User: How can a nanobody cover exposed hydrophobic side chains while satisfying the glutamates among them? That is the problem at this site on an Immunity protein 45 domain-containing protein.

Target: MKYDELDFFEFFESEPFYLFEKEVGICSYSYEKDDFKIYASLSCYEDCIGIVISYKESTVYSGEIRNIKEIKKFDTDILKVVTDKNWIFLKKWPNIGIDFDERLE

Starting binder: EVQLVESGGGLVQPGRSLTLSCAASGFNSGTGVRGWYRQAPGKQRELVAAIYYSYTYYADSVKGRFTISRDNAKNSIYLQMNSLRPEDTALYYCAAYRLVQEQAYWGQGTQVTVSS

Predicted starting complex, target first:
Amino acid sequence: MKYDELDFFEFFESEPFYLFEKEVGICSYSYEKDDFKIYASLSCYEDCIGIVISYKESTVYSGEIRNIKEIKKFDTDILKVVTDKNWIFLKKWPNIGIDFDERLE
Amino acid sequence: EVQLVESGGGLVQPGRSLTLSCAASGFNSGTGVRGWYRQAPGKQRELVAAIYYSYTYYADSVKGRFTISRDNAKNSIYLQMNSLRPEDTALYYCAAYRLVQEQAYWGQGTQVTVSS
């Protein structure tokens, strides 16, 4: 998958961290607002990204986006994930969220 | 209470296979990394395999012989160990790292002994 680490840094406003042991090679980004936190975890060897959203340390969403072609900045507060089948938007404004857009081609 | 319980260890001859299981309770299976470590007497503990969603990792010493898998419905992970060698003899621990709590959990371990 094609992506720019600068777009991730701008969206998450933080440096990545290793999710587990460094040799496993999973980097994670996180962003927190109003007790919600969104995590995005990725590996350089997979065309997928793991998304977790929590509220006060309780998981409220957990999922994997597969078959990713590209992740890019769509707007200041939106990352666009382009897959084989759809577009998925990671948002941090007005609220942390994720939108699955099956109708936009 | 988070609890990890390993099973499936034993004594086997070189070249044979074993399947280890690790059942977890007290947390959601889809929110973290699950993995297997091993420690032989007098050695440092080493990571053997890890799984996070569809992503898998293997130590070089076990690649092609071991396979990690996950069954989220059973909140369990497995380690299929094929073509076992005497140097695979160790106490095998399962581990879970929960992302939102940023906390690791460990089982008590299950012994695997590979000997003639």

Model: It must balance nonpolar packing against the cost of taking water away from polar groups. All structures and binding effects here are model predictions, so experiments might disagree. Numbering runs sequentially along each chain, with no antibody scheme.

User: Could V33P+Y53F in the binder boost binding?

Model: No, predicted binding stays about level. In CDR1, Pro33 keeps valine's contact with target Phe20 but loses Leu19. In CDR2, Phe53 retains tyrosine's packing without its hydrogen bond to the target's Gly63 backbone. The start remains the running best.

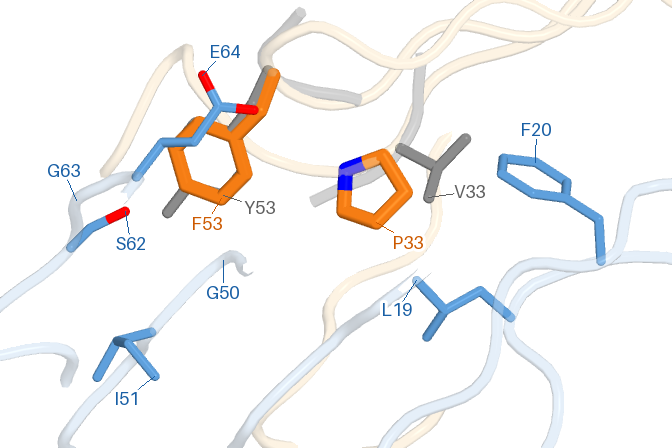
V33P+Y53F near target Leu19, Phe20 and Gly63, with old side chains gray, new ones orange and target residues blue. Each close-up shows one of several predicted models, with close polar atoms joined by dashes; the text counts only contacts that most of the models share.

User: Explain what V33Y+V100T does to binding.

Model: It is predicted to impair binding. Tyr33 loses target Leu19, while Thr100 in CDR3 gives up target Tyr39 and hydrogen-bonds to the Glu57 backbone. Lost packing at either position may be responsible.

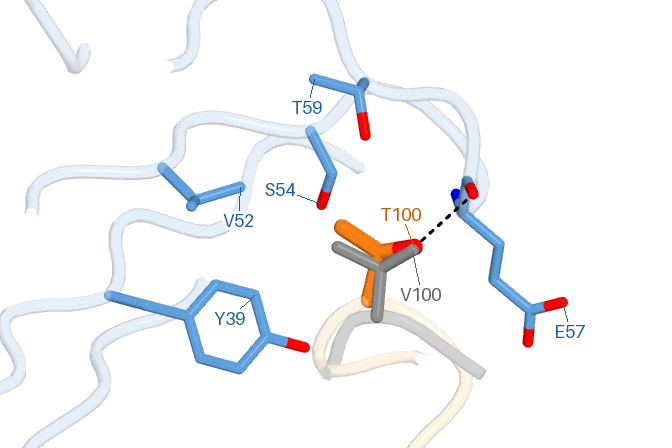
V100T near target Tyr39, Ser54 and Glu57.

User: What does N28R+Y53L do to affinity?

Model: Nothing meaningful; predicted affinity holds steady. Neither residue at CDR1 position 28 makes a lasting contact. Leu53 keeps target Glu64 but exchanges Gly50 and Gly63 for Cys48 and Ile49, perhaps an even trade.

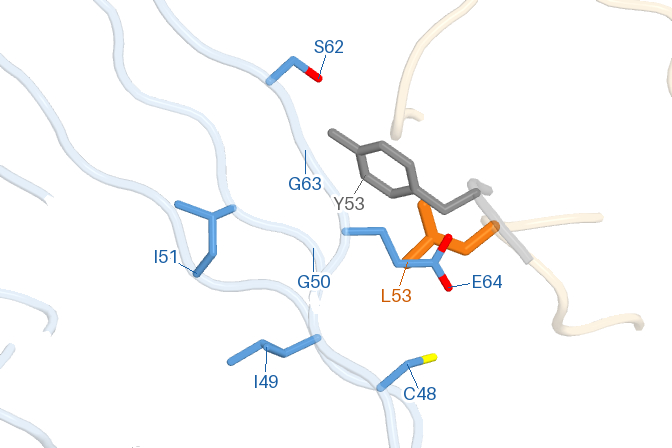
Y53L near target Cys48, Ile49 and Glu64.

User: After Y53F alone, does the binder hold more or less tightly?

Model: More tightly, by prediction. The ring still lies against target Gly50, Gly63 and Glu64, so the lost hydrogen bond perhaps fails to repay the cost of burying a hydroxyl. Binder Glu102 also gains a salt bridge to target Lys37. This mutant becomes the running best.

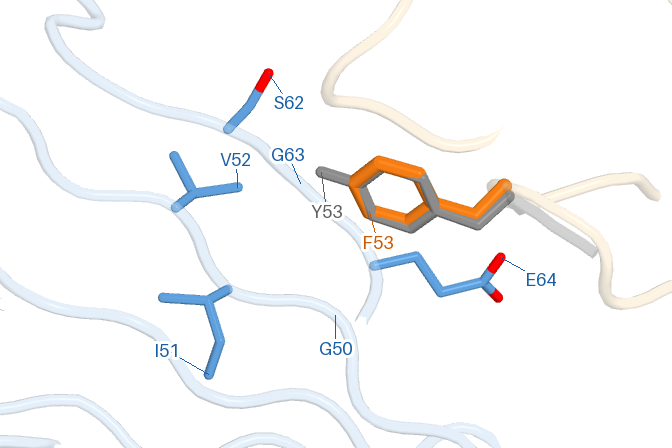
Y53F near target Gly50, Gly63 and Glu64.

User: Up, down or flat: how does T31P+V33L affect binding?

Model: Down, in the model. In CDR1, Pro31 only grazes target Ser62, where threonine rests against it. Leu33 keeps valine's partners, target Leu19 and Phe20, but binder Leu47 loses Phe20. The pair alone cannot show which substitution costs more.

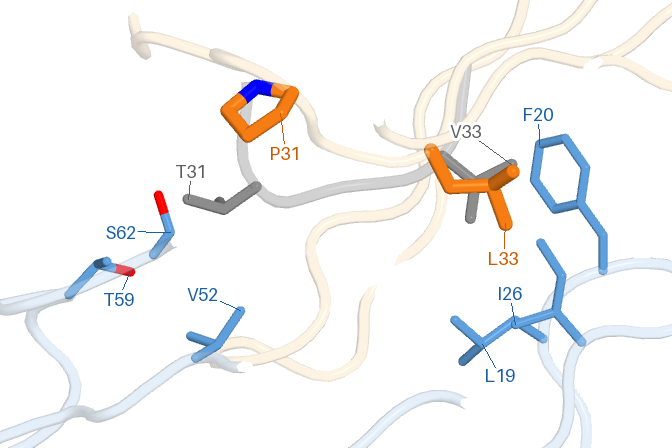
T31P+V33L near target Leu19, Phe20 and Ser62.

User: Could V33L by itself boost binding?

Model: No, predicted binding drops. Leu33 again meets target Leu19 and Phe20, yet the binder loses packing from Thr31 and Leu47, plus a backbone hydrogen bond from its Ser54 to target Glu64. In this setting, the larger side chain may displace its neighbors.

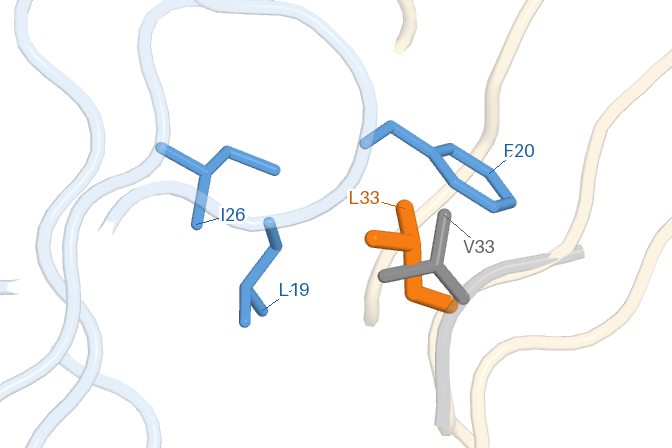
V33L near target Leu19, Phe20 and Ile26.

User: Explain what Y52D+T56Y does to binding.

Model: It severely impairs predicted binding, and the mutant cannot be placed reliably. In the running best's CDR2, Tyr52 touches target Leu19 and Ile26 and hydrogen-bonds to Ser41, while Thr56 has no stable partner. Replacing a ring with a charge beside hydrophobic residues is the likelier cause, though it is not isolated.

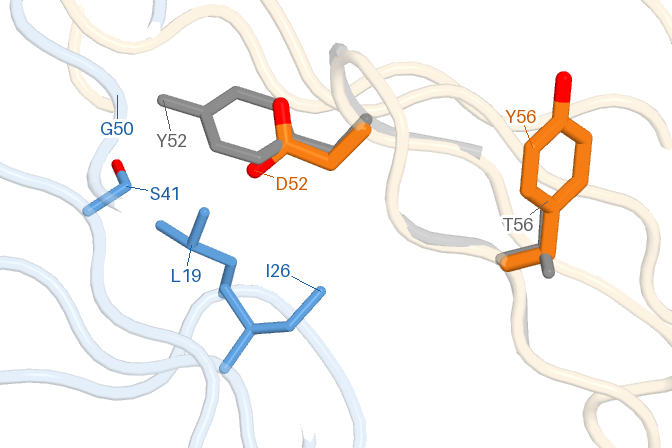
Y52D+T56Y with target Leu19, Ile26 and Ser41.

User: What does F53V do to affinity?

Model: It lowers predicted affinity. Val53 keeps target Glu64 but loses Gly50 and Gly63. Glycines leave the backbone exposed, and a short, branched side chain probably covers that surface less well than a flat ring.

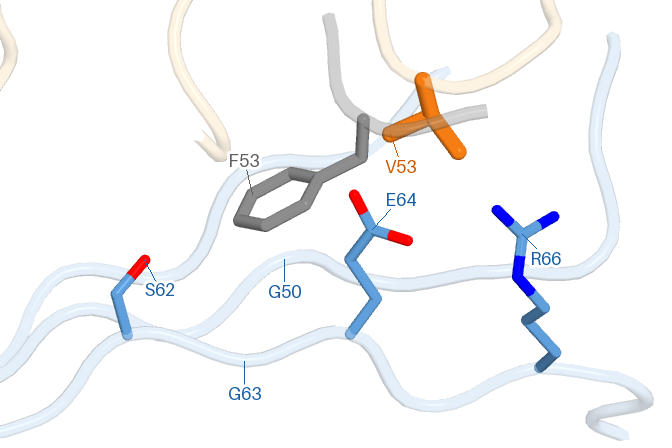
F53V near target Gly50, Gly63 and Glu64.

User: After S29I, is binding tighter or looser?

Model: Looser, the model suggests. Neither serine nor isoleucine at this CDR1 position engages the target consistently, so the contacts do not explain the result.

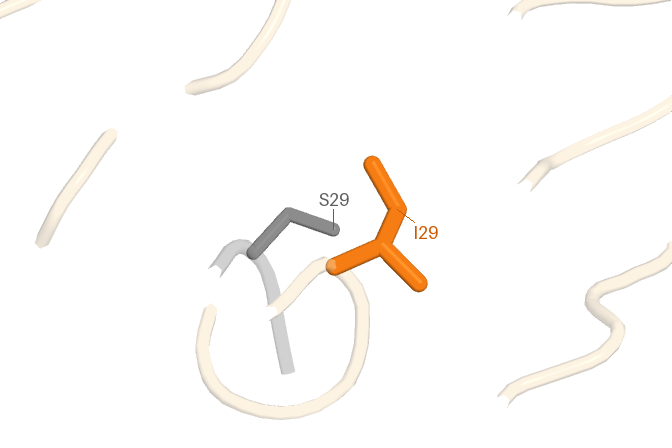
S29I, with no target residue near enough to draw.

User: Up, down or flat for F53K+Y57V?

Model: Far down, as computed, with no trustworthy binding geometry. CDR2 loses the ring covering target Gly50, Gly63 and Glu64, and the ring against target Glu23 and Val24. Lysine and valine may replace that packing poorly, but their effects cannot be separated.

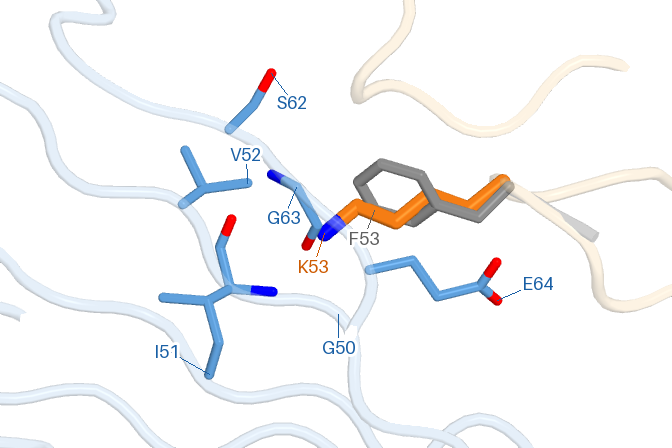
F53K, laid onto the earlier design's pose, near target Gly50, Gly63 and Glu64.

User: Could F53Y+Q101D strengthen binding?

Model: No, it is expected to weaken it. Tyr53 hydrogen-bonds to target Ser62 but reverses a favorable substitution. In CDR3, Asp101 loses glutamine's hydrogen bond to the target's Glu57 backbone, and its charge may be unwelcome near that glutamate.

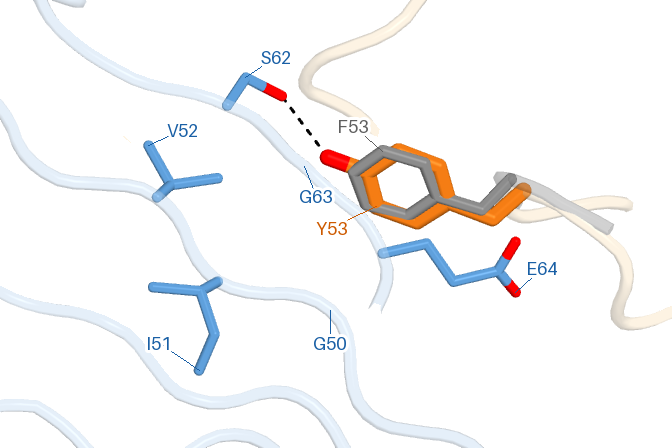
F53Y near target Ser62, Gly63 and Glu64.

User: Explain what E102L does to binding.

Model: It impairs modelled binding. Glu102 in CDR3 forms a salt bridge with target Lys37, whereas leucine merely brushes target Phe17. So little packing probably cannot replace the charge pair.

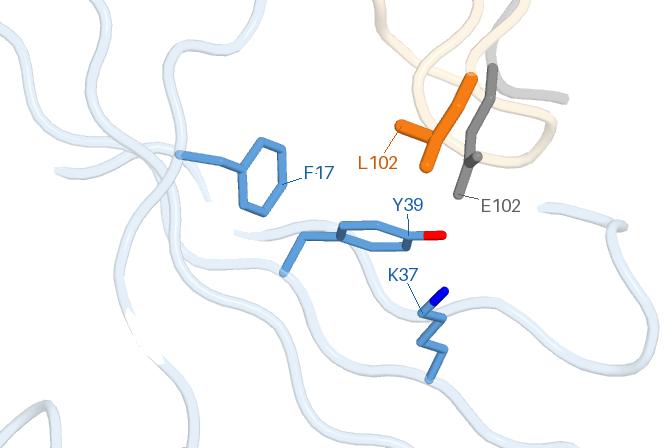
E102L near target Phe17, Lys37 and Tyr39.

User: What does Y57N do to affinity?

Model: It raises predicted affinity. Where tyrosine leans on target Glu23 and Val24, Asn57 hydrogen-bonds to their backbone, suggesting that a small amide suits this helical spot. Nearby, binder Val33 shifts from target Phe20 to Val24, and framework Arg45 gains a salt bridge to target Glu21. The running best now carries Y53F+Y57N.

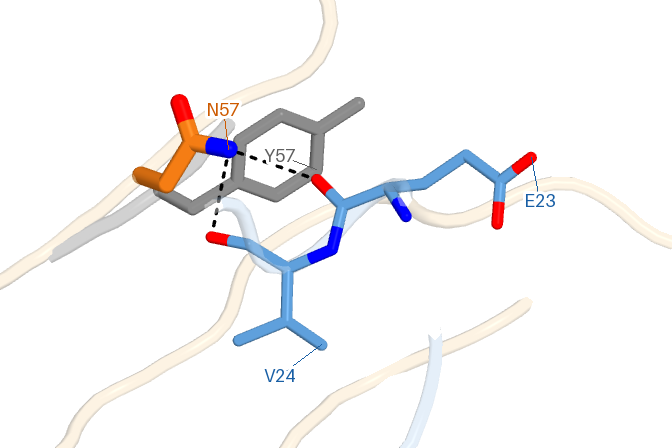
Y57N near target Glu23 and Val24.

User: After V33L+E102D, does the binder hold more or less tightly?

Model: More tightly, the prediction says. Leu33 keeps target Leu19 and Val24 and regains Phe20, while the shorter Asp102 loses the bridge to target Lys37. V33L is unfavorable alongside Tyr57, so Asn57 may make room for it, although E102D could also contribute. Both substitutions join the running best.

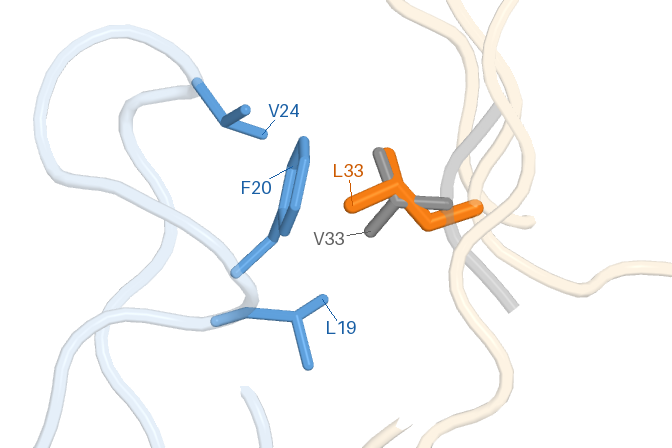
V33L near target Leu19, Phe20 and Val24.

User: Up, down or flat for Y52Q+L99W?

Model: Sharply down in the model, which finds no dependable placement. In the running best, Tyr52 covers target Leu19, Ile26 and Ser41, and CDR3's Leu99 nestles among target Leu19, Tyr39 and Val52. Either substitution could disrupt that packing.

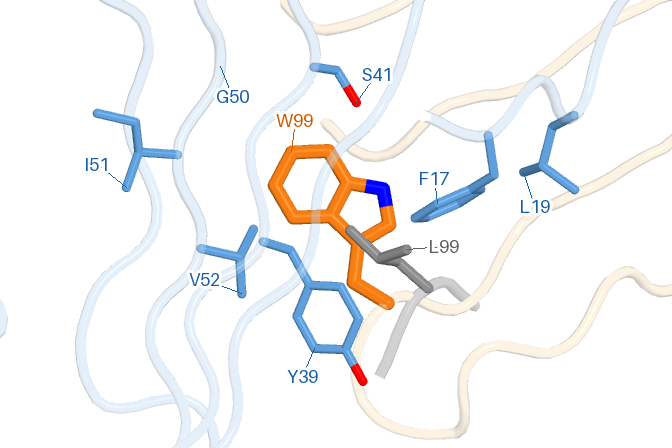
L99W with target Leu19, Tyr39 and Val52.

User: Could Y55K+Y97K boost binding?

Model: No, predicted binding falls steeply. Lys55 in CDR2 reaches target Cys48 but loses Glu46 and the hydrogen bond to Val24's backbone. Lys97 in CDR3 keeps target Phe20 but loses Leu19, and binder Ala104 and Trp106 leave Phe20. Even on an acidic target, positive charge seems a poor replacement for these rings.

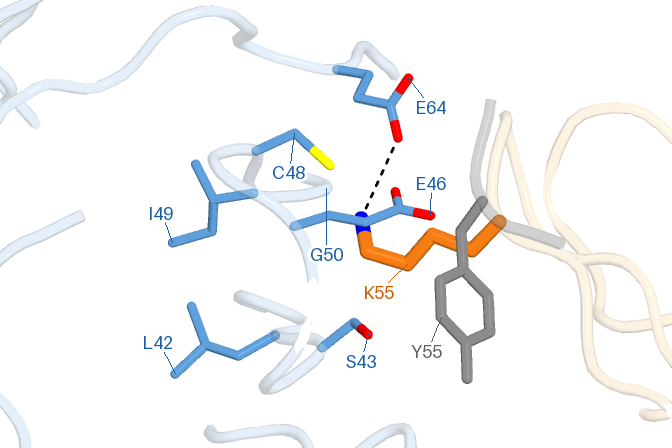
Y55K near target Ser43, Glu46 and Cys48.

User: Explain what L99W alone does to binding.

Model: It greatly impairs predicted binding, leaving the complex too uncertain to assign contacts. Tryptophan is probably too bulky for leucine's place among target Leu19, Tyr39 and Val52. This alone could account for the Y52Q+L99W result, so the effect of Y52Q remains unknown.

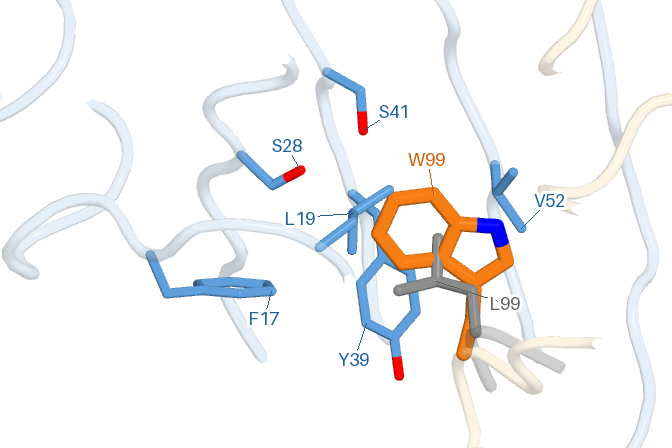
L99W with target Phe17, Leu19, Tyr39 and Val52.

User: Which design is best overall?

Model: The V33L+Y53F+Y57N+E102D mutant, which has a confidently modelled interface and is predicted to bind far better than the start.

Its sequence: EVQLVESGGGLVQPGRSLTLSCAASGFNSGTGLRGWYRQAPGKQRELVAAIYFSYTNYADSVKGRFTISRDNAKNSIYLQMNSLRPEDTALYYCAAYRLVQDQAYWGQGTQVTVSS

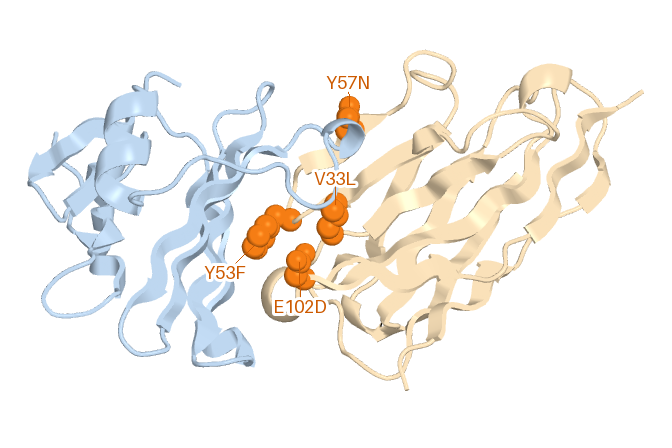
The final complex, with the target pale blue, the binder pale orange and side chains that differ from the start as orange spheres.

User: What does this target want from a binder?

Model: The predictions favor hydrophobic cover around target Leu19 and Phe20, supplied by binder Leu33, Tyr52, Tyr97 and Leu99, with leucine at 33 favored only in the company of Asn57 and Asp102. They also favor phenylalanine at binder position 53, lying over target Gly50 and Gly63.

Around that packing, the favored design supplies polar partners. Binder Tyr55, Asn57 and Gln101 hydrogen-bond to the target's backbone, binder Ser54 meets target Glu64, and framework Tyr37 and Arg45 engage target Glu21.

In the binder, the predictions argue against tryptophan at 99, valine at 53, isoleucine at 29 and leucine at 102. They also discourage exchanging interface rings for charged side chains, although that evidence comes only from paired substitutions.